A tryptophan in a surface loop is the landmark of this site on a lysozyme inhibitor from Xanthomonadales. The starting binder, a nanobody, gathers several hydrophobic side chains around it. Structures and outcomes here are all computed, and no experiment supports them.

Target: MRWTWMLLSALATVHLAGCARDQSDTPTRPFTTEGVHFALTPSAARDCDPETVYEAVIGWRVQRPGRVRVDIRVDGAEGELFARSNEPEGSERTGPWVRRGMWFMLVDRDSGEVLAAQRAGPETCD

Starting nanobody: DVQLVESGGGLVQPGGSLRLSCAASESILSDFLMAWYRQGPGEQRELVAVIFRSGDTVYADSVKGRFTISRDNAKNMVYLLMSNLRPEDTAVYYCNRPSGGPWGQGTQVTVSS

Backbone model:
Amino acid sequence: MRWTWMLLSALATVHLAGCARDQSDTPTRPFTTEGVHFALTPSAARDCDPETVYEAVIGWRVQRPGRVRVDIRVDGAEGELFARSNEPEGSERTGPWVRRGMWFMLVDRDSGEVLAAQRAGPETCD
Amino acid sequence: DVQLVESGGGLVQPGGSLRLSCAASESILSDFLMAWYRQGPGEQRELVAVIFRSGDTVYADSVKGRFTISRDNAKNMVYLLMSNLRPEDTAVYYCNRPSGGPWGQGTQVTVSS
Repeated sequence: MRWTWMLLSALATVHLAGCARDQSDTPTRPFTTEGVHFALTPSAARDCDPETVYEAVIGWRVQRPGRVRVDIRVDGAEGELFARSNEPEGSERTGPWVRRGMWFMLVDRDSGEVLAAQRAGPETCD
Repeated sequence: DVQLVESGGGLVQPGGSLRLSCAASESILSDFLMAWYRQGPGEQRELVAVIFRSGDTVYADSVKGRFTISRDNAKNMVYLLMSNLRPEDTAVYYCNRPSGGPWGQGTQVTVSS
């Protein structure tokens, strides 16, 4: 029981590396760091059809000391630049091109740190 | 702060083709994804197509299979090849970043019977 869980964790890590052309620059799950809000609204496409696109509003707020300059990137920390801002709080509309599974990454422009990452849903489909 | 200039519009018969061009004042923003929009008479501006740096594209349903967006990063150009044009494609066409920004003057496309 416990042995199989450990093996699954190790295999998952290796499998991500083994695909070579995958989203190696994206996280394995959504996250935010301390003091950071980052969200897509709506958070998901209306259905699981991979061709379905929708428009999202991407909002951010960074509650950290000092000046924060951010980039919002698609499908990786060095992925497509969607928007950039010198403001610690704001929002941007995408247009109707967001697909299920796209990653949006909030990146500190000066340090390259990924402050948050969210993935357009639905997370699970049958 | 990027300047974008659209060109290549004109009058065309239904079924015809046009190629629109979008010239950027700086690198096409080697990092930015780019888009074409259009605004028909009395309508809101709507997205037509998006092109990613990777070459991936997204099209509005109304233009899929007829329009092709492309880019030439060396020339700081984005293009929209429009084929099998229909009267409902009549609009002013604009290029821009998907997150917005200053709009150019656009280029008029008129598809007349």

Residues are numbered sequentially along each chain, not by an antibody scheme. The nanobody covers the target's Trp97 with Leu33, Leu47, Val50, Phe52 and Val58, while its CDR1 and CDR3 loops meet the target's stretch from Glu80 to Ala83. Each trial makes replacements in the template, the best design so far, and is compared with it.

## Trial 1: positions 50 and 99

With V50Y and S99K, computed binding goes down. In the template, Val50 of CDR2 rests on the target's Trp97, and Ser99 of CDR3 hydrogen-bonds to the backbone of the target's Phe82 while touching Ala83 and Glu92. Both new side chains are larger and may crowd the interface, but the variant has no reliable pose to confirm this.

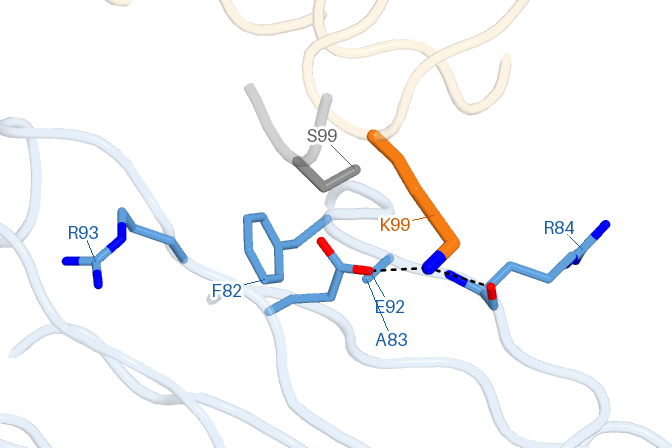
S99K beside the target's Phe82, Ala83 and Glu92, with the old side chain gray, the new one orange and target residues blue, as in all close-ups. The close-ups each come from a single predicted structure, whose polar contacts are dashed; the description keeps to bonds found in a majority of the models.

## Trial 2: positions 50, 58 and 99

V50G, V58T and S99R together send computed binding down. Both valines lie against the target's Trp97; glycine removes one side chain, and threonine makes the other polar. Arginine also replaces the small Ser99. The variant cannot be placed with confidence, and the cost cannot be divided among the three.

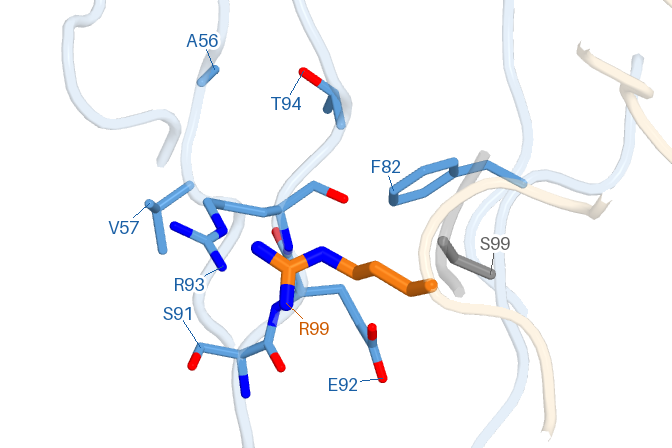
S99R laid onto the template's pose, near the target's Phe82, Glu92 and Thr94.

## Trial 3: position 29

L29F takes computed binding sharply up. Neither leucine nor phenylalanine at this CDR1 position keeps steady contact with the target. Elsewhere, the binder's Ser54 gains a hydrogen bond to the target's Glu80, its Asp56 forms a salt bridge with the target's Arg21, and its Arg53 loses the salt bridge to Glu80. The effect appears indirect, perhaps through the way the loops are supported. This variant becomes the template.

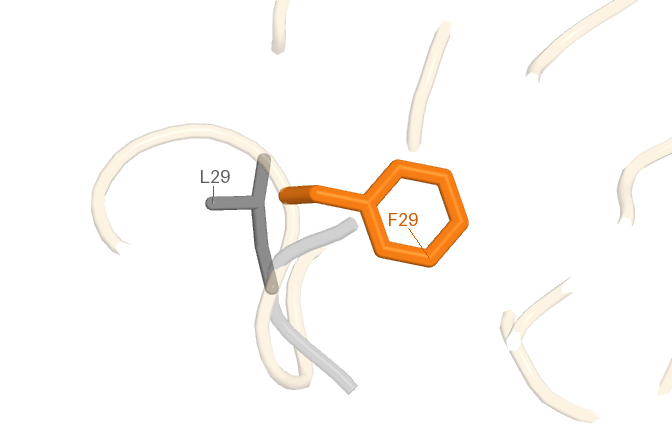
L29F, with no target residue close enough to draw.

## Trial 4: position 57

Computed binding goes down with T57R. Threonine and arginine alike only graze the target's Arg99. The binder's Ser99 gains contact with the target's Glu92, but neighboring Asp56 in CDR2 loses its salt bridge to the target's Arg21. Added positive charge may be unwelcome near these target arginines, and the template keeps its threonine.

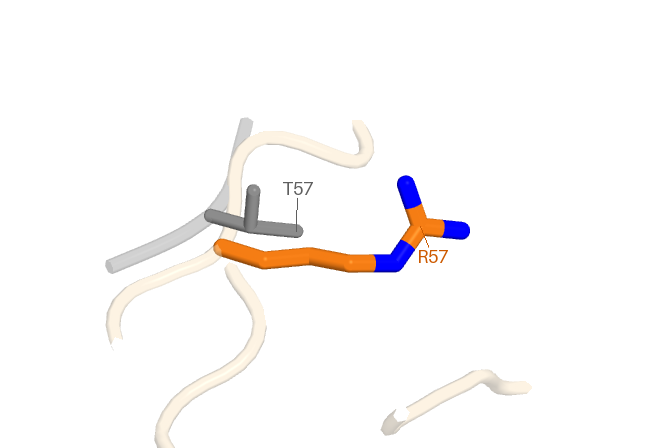
T57R, with no target residue near enough to be shown.

## Trial 5: positions 31 and 50

When D31F is paired with V50F, computed binding goes far down. The template's Asp31 forms a salt bridge with the target's Arg73 and leans on Leu81. Phenylalanine cannot supply that charge, and a second ring at position 50 may be too bulky against the target's Trp97. With no dependable pose, both explanations remain tentative.

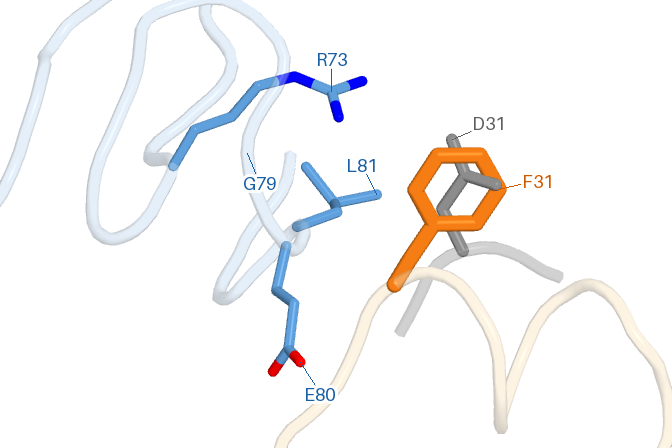
D31F near the target's Arg73, Glu80 and Leu81.

## Trial 6: positions 30, 53 and 57

S30R, R53L and T57N move computed binding up. Position 30 makes no lasting target contact before or after. Leu53 keeps the backbone hydrogen bond to the target's Glu80 and now packs against it, while Asn57 bonds through its backbone to the target's Arg99. Removing Arg53 may also ease repulsion from the target's Arg73, which it approaches in the starting design.

The binder's Leu47, Phe52 and Lys64 gain contacts with the target's Trp97, Met102 and Glu51, respectively, the last a salt bridge. These gains seem to outweigh the loss of Asp31's salt bridge, Ser54's hydrogen bond and Leu33's packing on the target's Leu81. No single replacement can claim the credit, and all three enter the template.

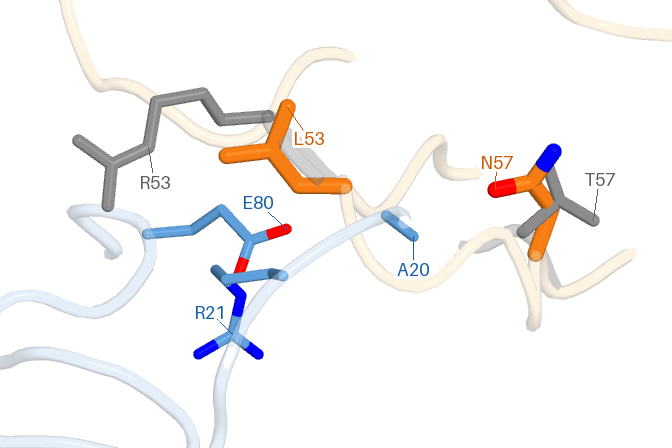
R53L and T57N, with the old binder laid onto the new pose and the target's Ala20, Arg21 and Glu80 drawn.

## Trial 7: position 33

After L33P, computed binding goes steeply down. Leu33 of CDR1 nestles among the target's Glu80, Phe82 and Trp97 and shares a backbone hydrogen bond with Leu81. Proline has less reach, lacks an amide hydrogen and constrains the chain, so it plausibly disrupts both roles. No convincing pose emerges.

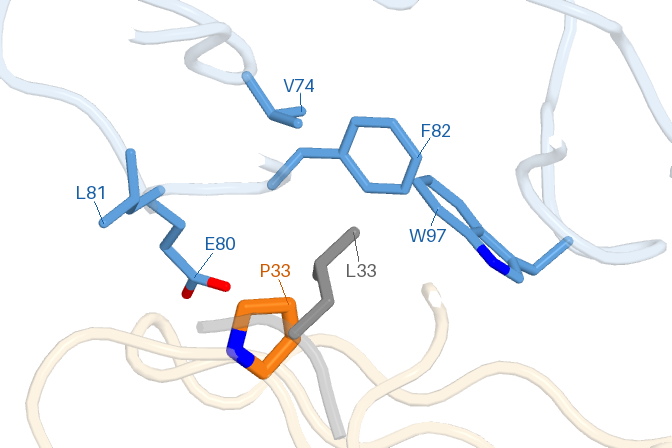
L33P among the target's Glu80, Leu81, Phe82 and Trp97.

## Trial 8: position 52

F52M brings computed binding down. The CDR2 phenylalanine packs against the target's Trp97 and Met102, whereas methionine leaves Trp97 and only brushes Met102 and nearby residues. New contacts form, including a salt bridge from the binder's Arg71 to the target's Glu80, but CDR3 loses contacts with the target's Phe82 and Ala83. A flexible chain seems a poor substitute for the flat ring.

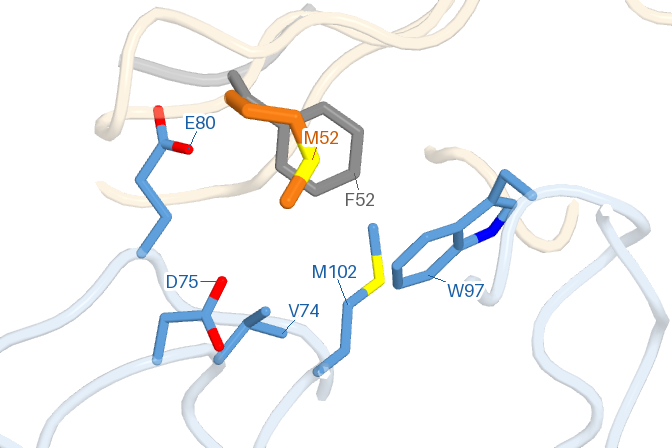
F52M with the target's Val74, Asp75, Glu80, Trp97 and Met102.

## Trial 9: positions 32 and 98

Computed binding goes a long way down with F32M and P98S. In the template, Phe32 and Pro98 both press on the target's Phe82. Met32 merely skims the target's Leu81, and Ser98 retains only Trp97. The pose shifts, and the binder's Ser99 loses its hydrogen bond to Phe82. Asp31 regains its salt bridge with the target's Arg73, which apparently cannot repay the lost hydrophobic cover.

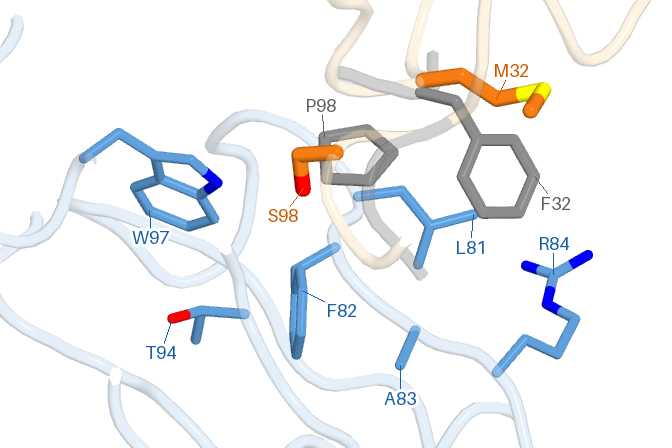
P98S and F32M around the target's Leu81, Phe82 and Trp97.

## Trial 10: positions 31, 32 and 53

D31T, F32L and L53S drive computed binding far down. Thr31 preserves the backbone bond to the target's Leu81, and Ser53 trades packing on Glu80 for a hydrogen bond. Leu32 reaches Leu81 but not Phe82, and the binder's Pro98 and Ser99 also lose contacts there. The echo of trial 9 suggests that the ring at 32 helps seat CDR3, though neither trial isolates it.

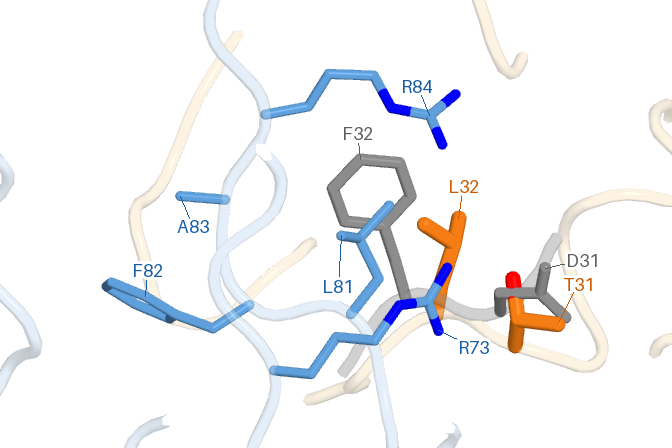
F32L and D31T beside the target's Arg73, Leu81 and Phe82.

## Trial 11: positions 33, 52 and 99

Combining L33S, F52V and S99Y pulls computed binding sharply down. The first two shrink side chains that cover the target's Trp97, and the third puts a large ring where serine bonds to the target's Phe82 backbone. Any of these could contribute, and the pose is too uncertain to say more.

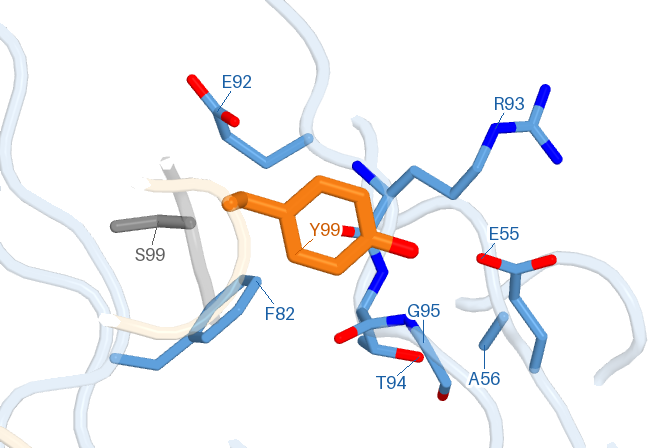
S99Y laid onto the template's pose, near the target's Phe82, Glu92 and Thr94.

## Trial 12: positions 53, 56 and 99

With L53F, D56N and S99W, computed binding goes far down. Phe53 and Asn56 preserve their predecessors' contacts with the target's Glu80 and Arg99. The binder's Trp99 extends to the target's Glu92 but gives up serine's hydrogen bond to Phe82, and the binder's Phe32 loses its packing on that residue. Disruption around Phe82 is the likeliest cost.

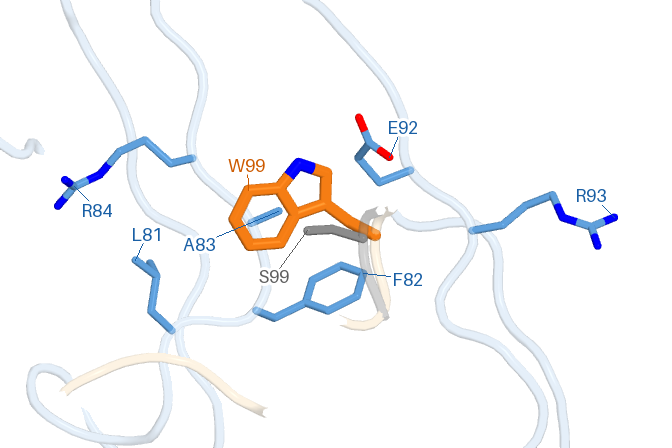
S99W against the target's Phe82, Ala83 and Glu92.

## Trial 13: positions 33 and 52

L33Q and F52Y take computed binding steeply down, leaving no trustworthy pose. Leu33 and Phe52 both contact the target's Trp97. Glutamine and tyrosine offer roughly similar bulk but add polar groups, which would be costly to bury without hydrogen-bond partners.

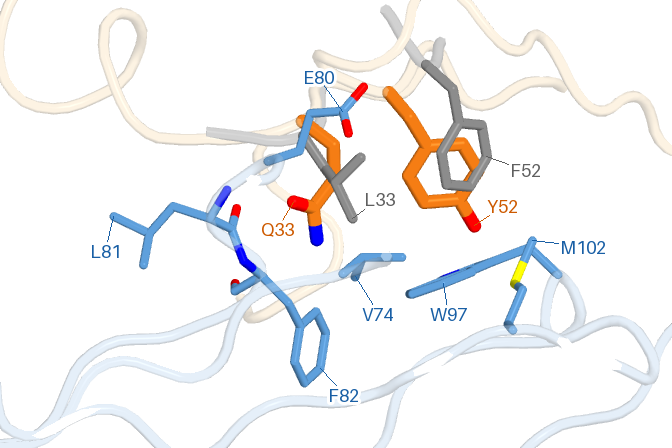
L33Q and F52Y laid onto the template's pose, near the target's Phe82, Trp97 and Met102.

## Trial 14: positions 52, 53 and 58

Computed binding goes far down after F52L, L53R and V58M. Leucine removes the ring that meets the target's Trp97 and Met102, methionine lengthens another neighbor of Trp97, and arginine restores positive charge at 53. The model finds no secure placement, so their separate effects are unknown.

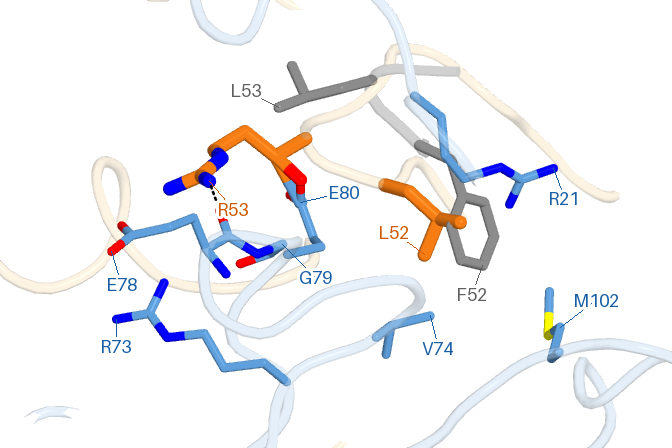
L53R and F52L near the target's Arg73, Glu80 and Met102.

## Trial 15: positions 54 and 56

For S54K with D56N, computed binding goes up. Ser54 hardly reaches the target's Glu80, whereas the longer lysine lies against the target's Asp75 and forms a salt bridge. Asn56 keeps the backbone bond to the target's Arg99 and adds a side-chain hydrogen bond. The binder's Val58 also gains contact with the target's Val53. Better polar pairing along CDR2 probably explains the result, and both replacements join the template.

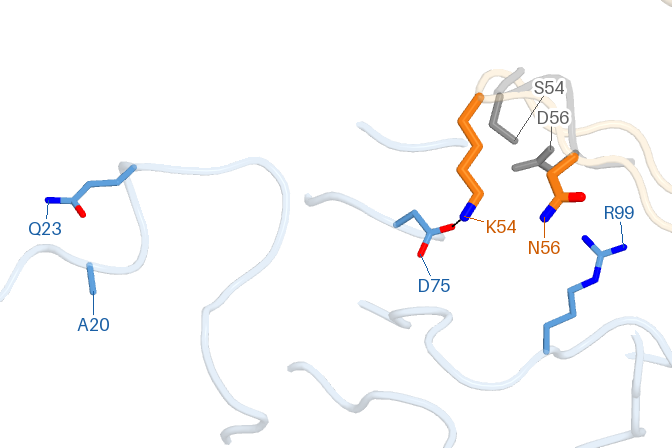
D56N and S54K with the target's Asp75 and Arg99.

## Trial 16: positions 53, 54 and 99

L53M, K54Y and S99R send computed binding a long way down. Met53 keeps leucine's contacts with the target's Glu80. Tyr54 abandons the salt bridge with the target's Asp75 to rest on Arg21, and the binder's Asn56 loses its side-chain hydrogen bond. The binder's new Arg99 forms a salt bridge with the target's Glu92 but forfeits the bond to Phe82's backbone. One new charge pair seems insufficient to offset these losses.

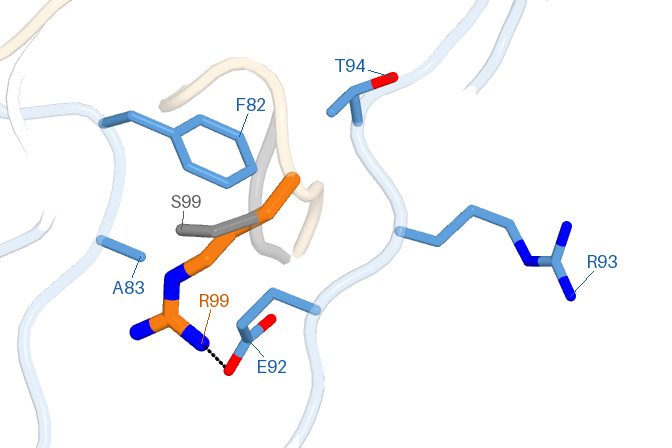
S99R beside the target's Phe82, Ala83 and Glu92.

## The resulting design

The best design overall comes from trial 15 and carries L29F, S30R, R53L, S54K, D56N and T57N. Its interface is confidently modelled, and its computed binding is far above that of the starting nanobody.

Final nanobody: DVQLVESGGGLVQPGGSLRLSCAASESIFRDFLMAWYRQGPGEQRELVAVIFLKGNNVYADSVKGRFTISRDNAKNMVYLLMSNLRPEDTAVYYCNRPSGGPWGQGTQVTVSS

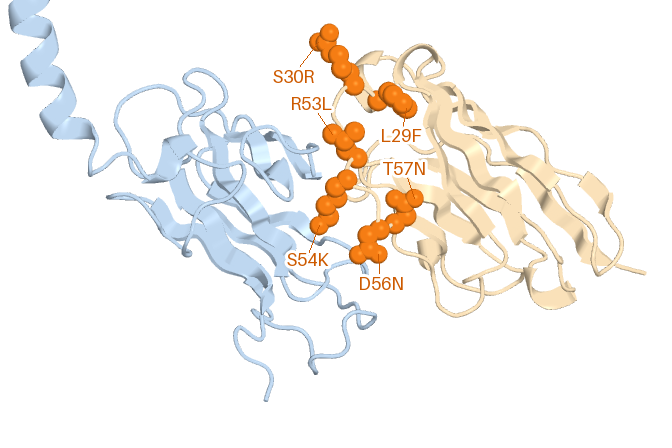
The whole final complex, with the target pale blue, the binder pale orange and side chains that differ from the start as orange spheres.

## What this target wants

The predictions favor hydrophobic cover on the target's Trp97 and Phe82. The binder supplies it with Leu33 and Pro98 touching both, Phe32 on Phe82, and Leu47, Val50, Phe52 and Val58 on Trp97. Beside this core, they favor a small serine at binder position 99, bonded to the Phe82 backbone, and phenylalanine at 29, which seems to act indirectly.

Along CDR2, the favored combination is leucine at 53 against the target's Glu80, lysine at 54 for the target's Asp75, and asparagines at 56 and 57 bonded to the target's Arg99.

The predictions argue directly against proline at 33, methionine at 52 and arginine at 57. More tentatively, since these changes come only in groups, they discourage large residues at 99, resizing Val50, removing the ring at 32 and adding polar groups around the target's Trp97.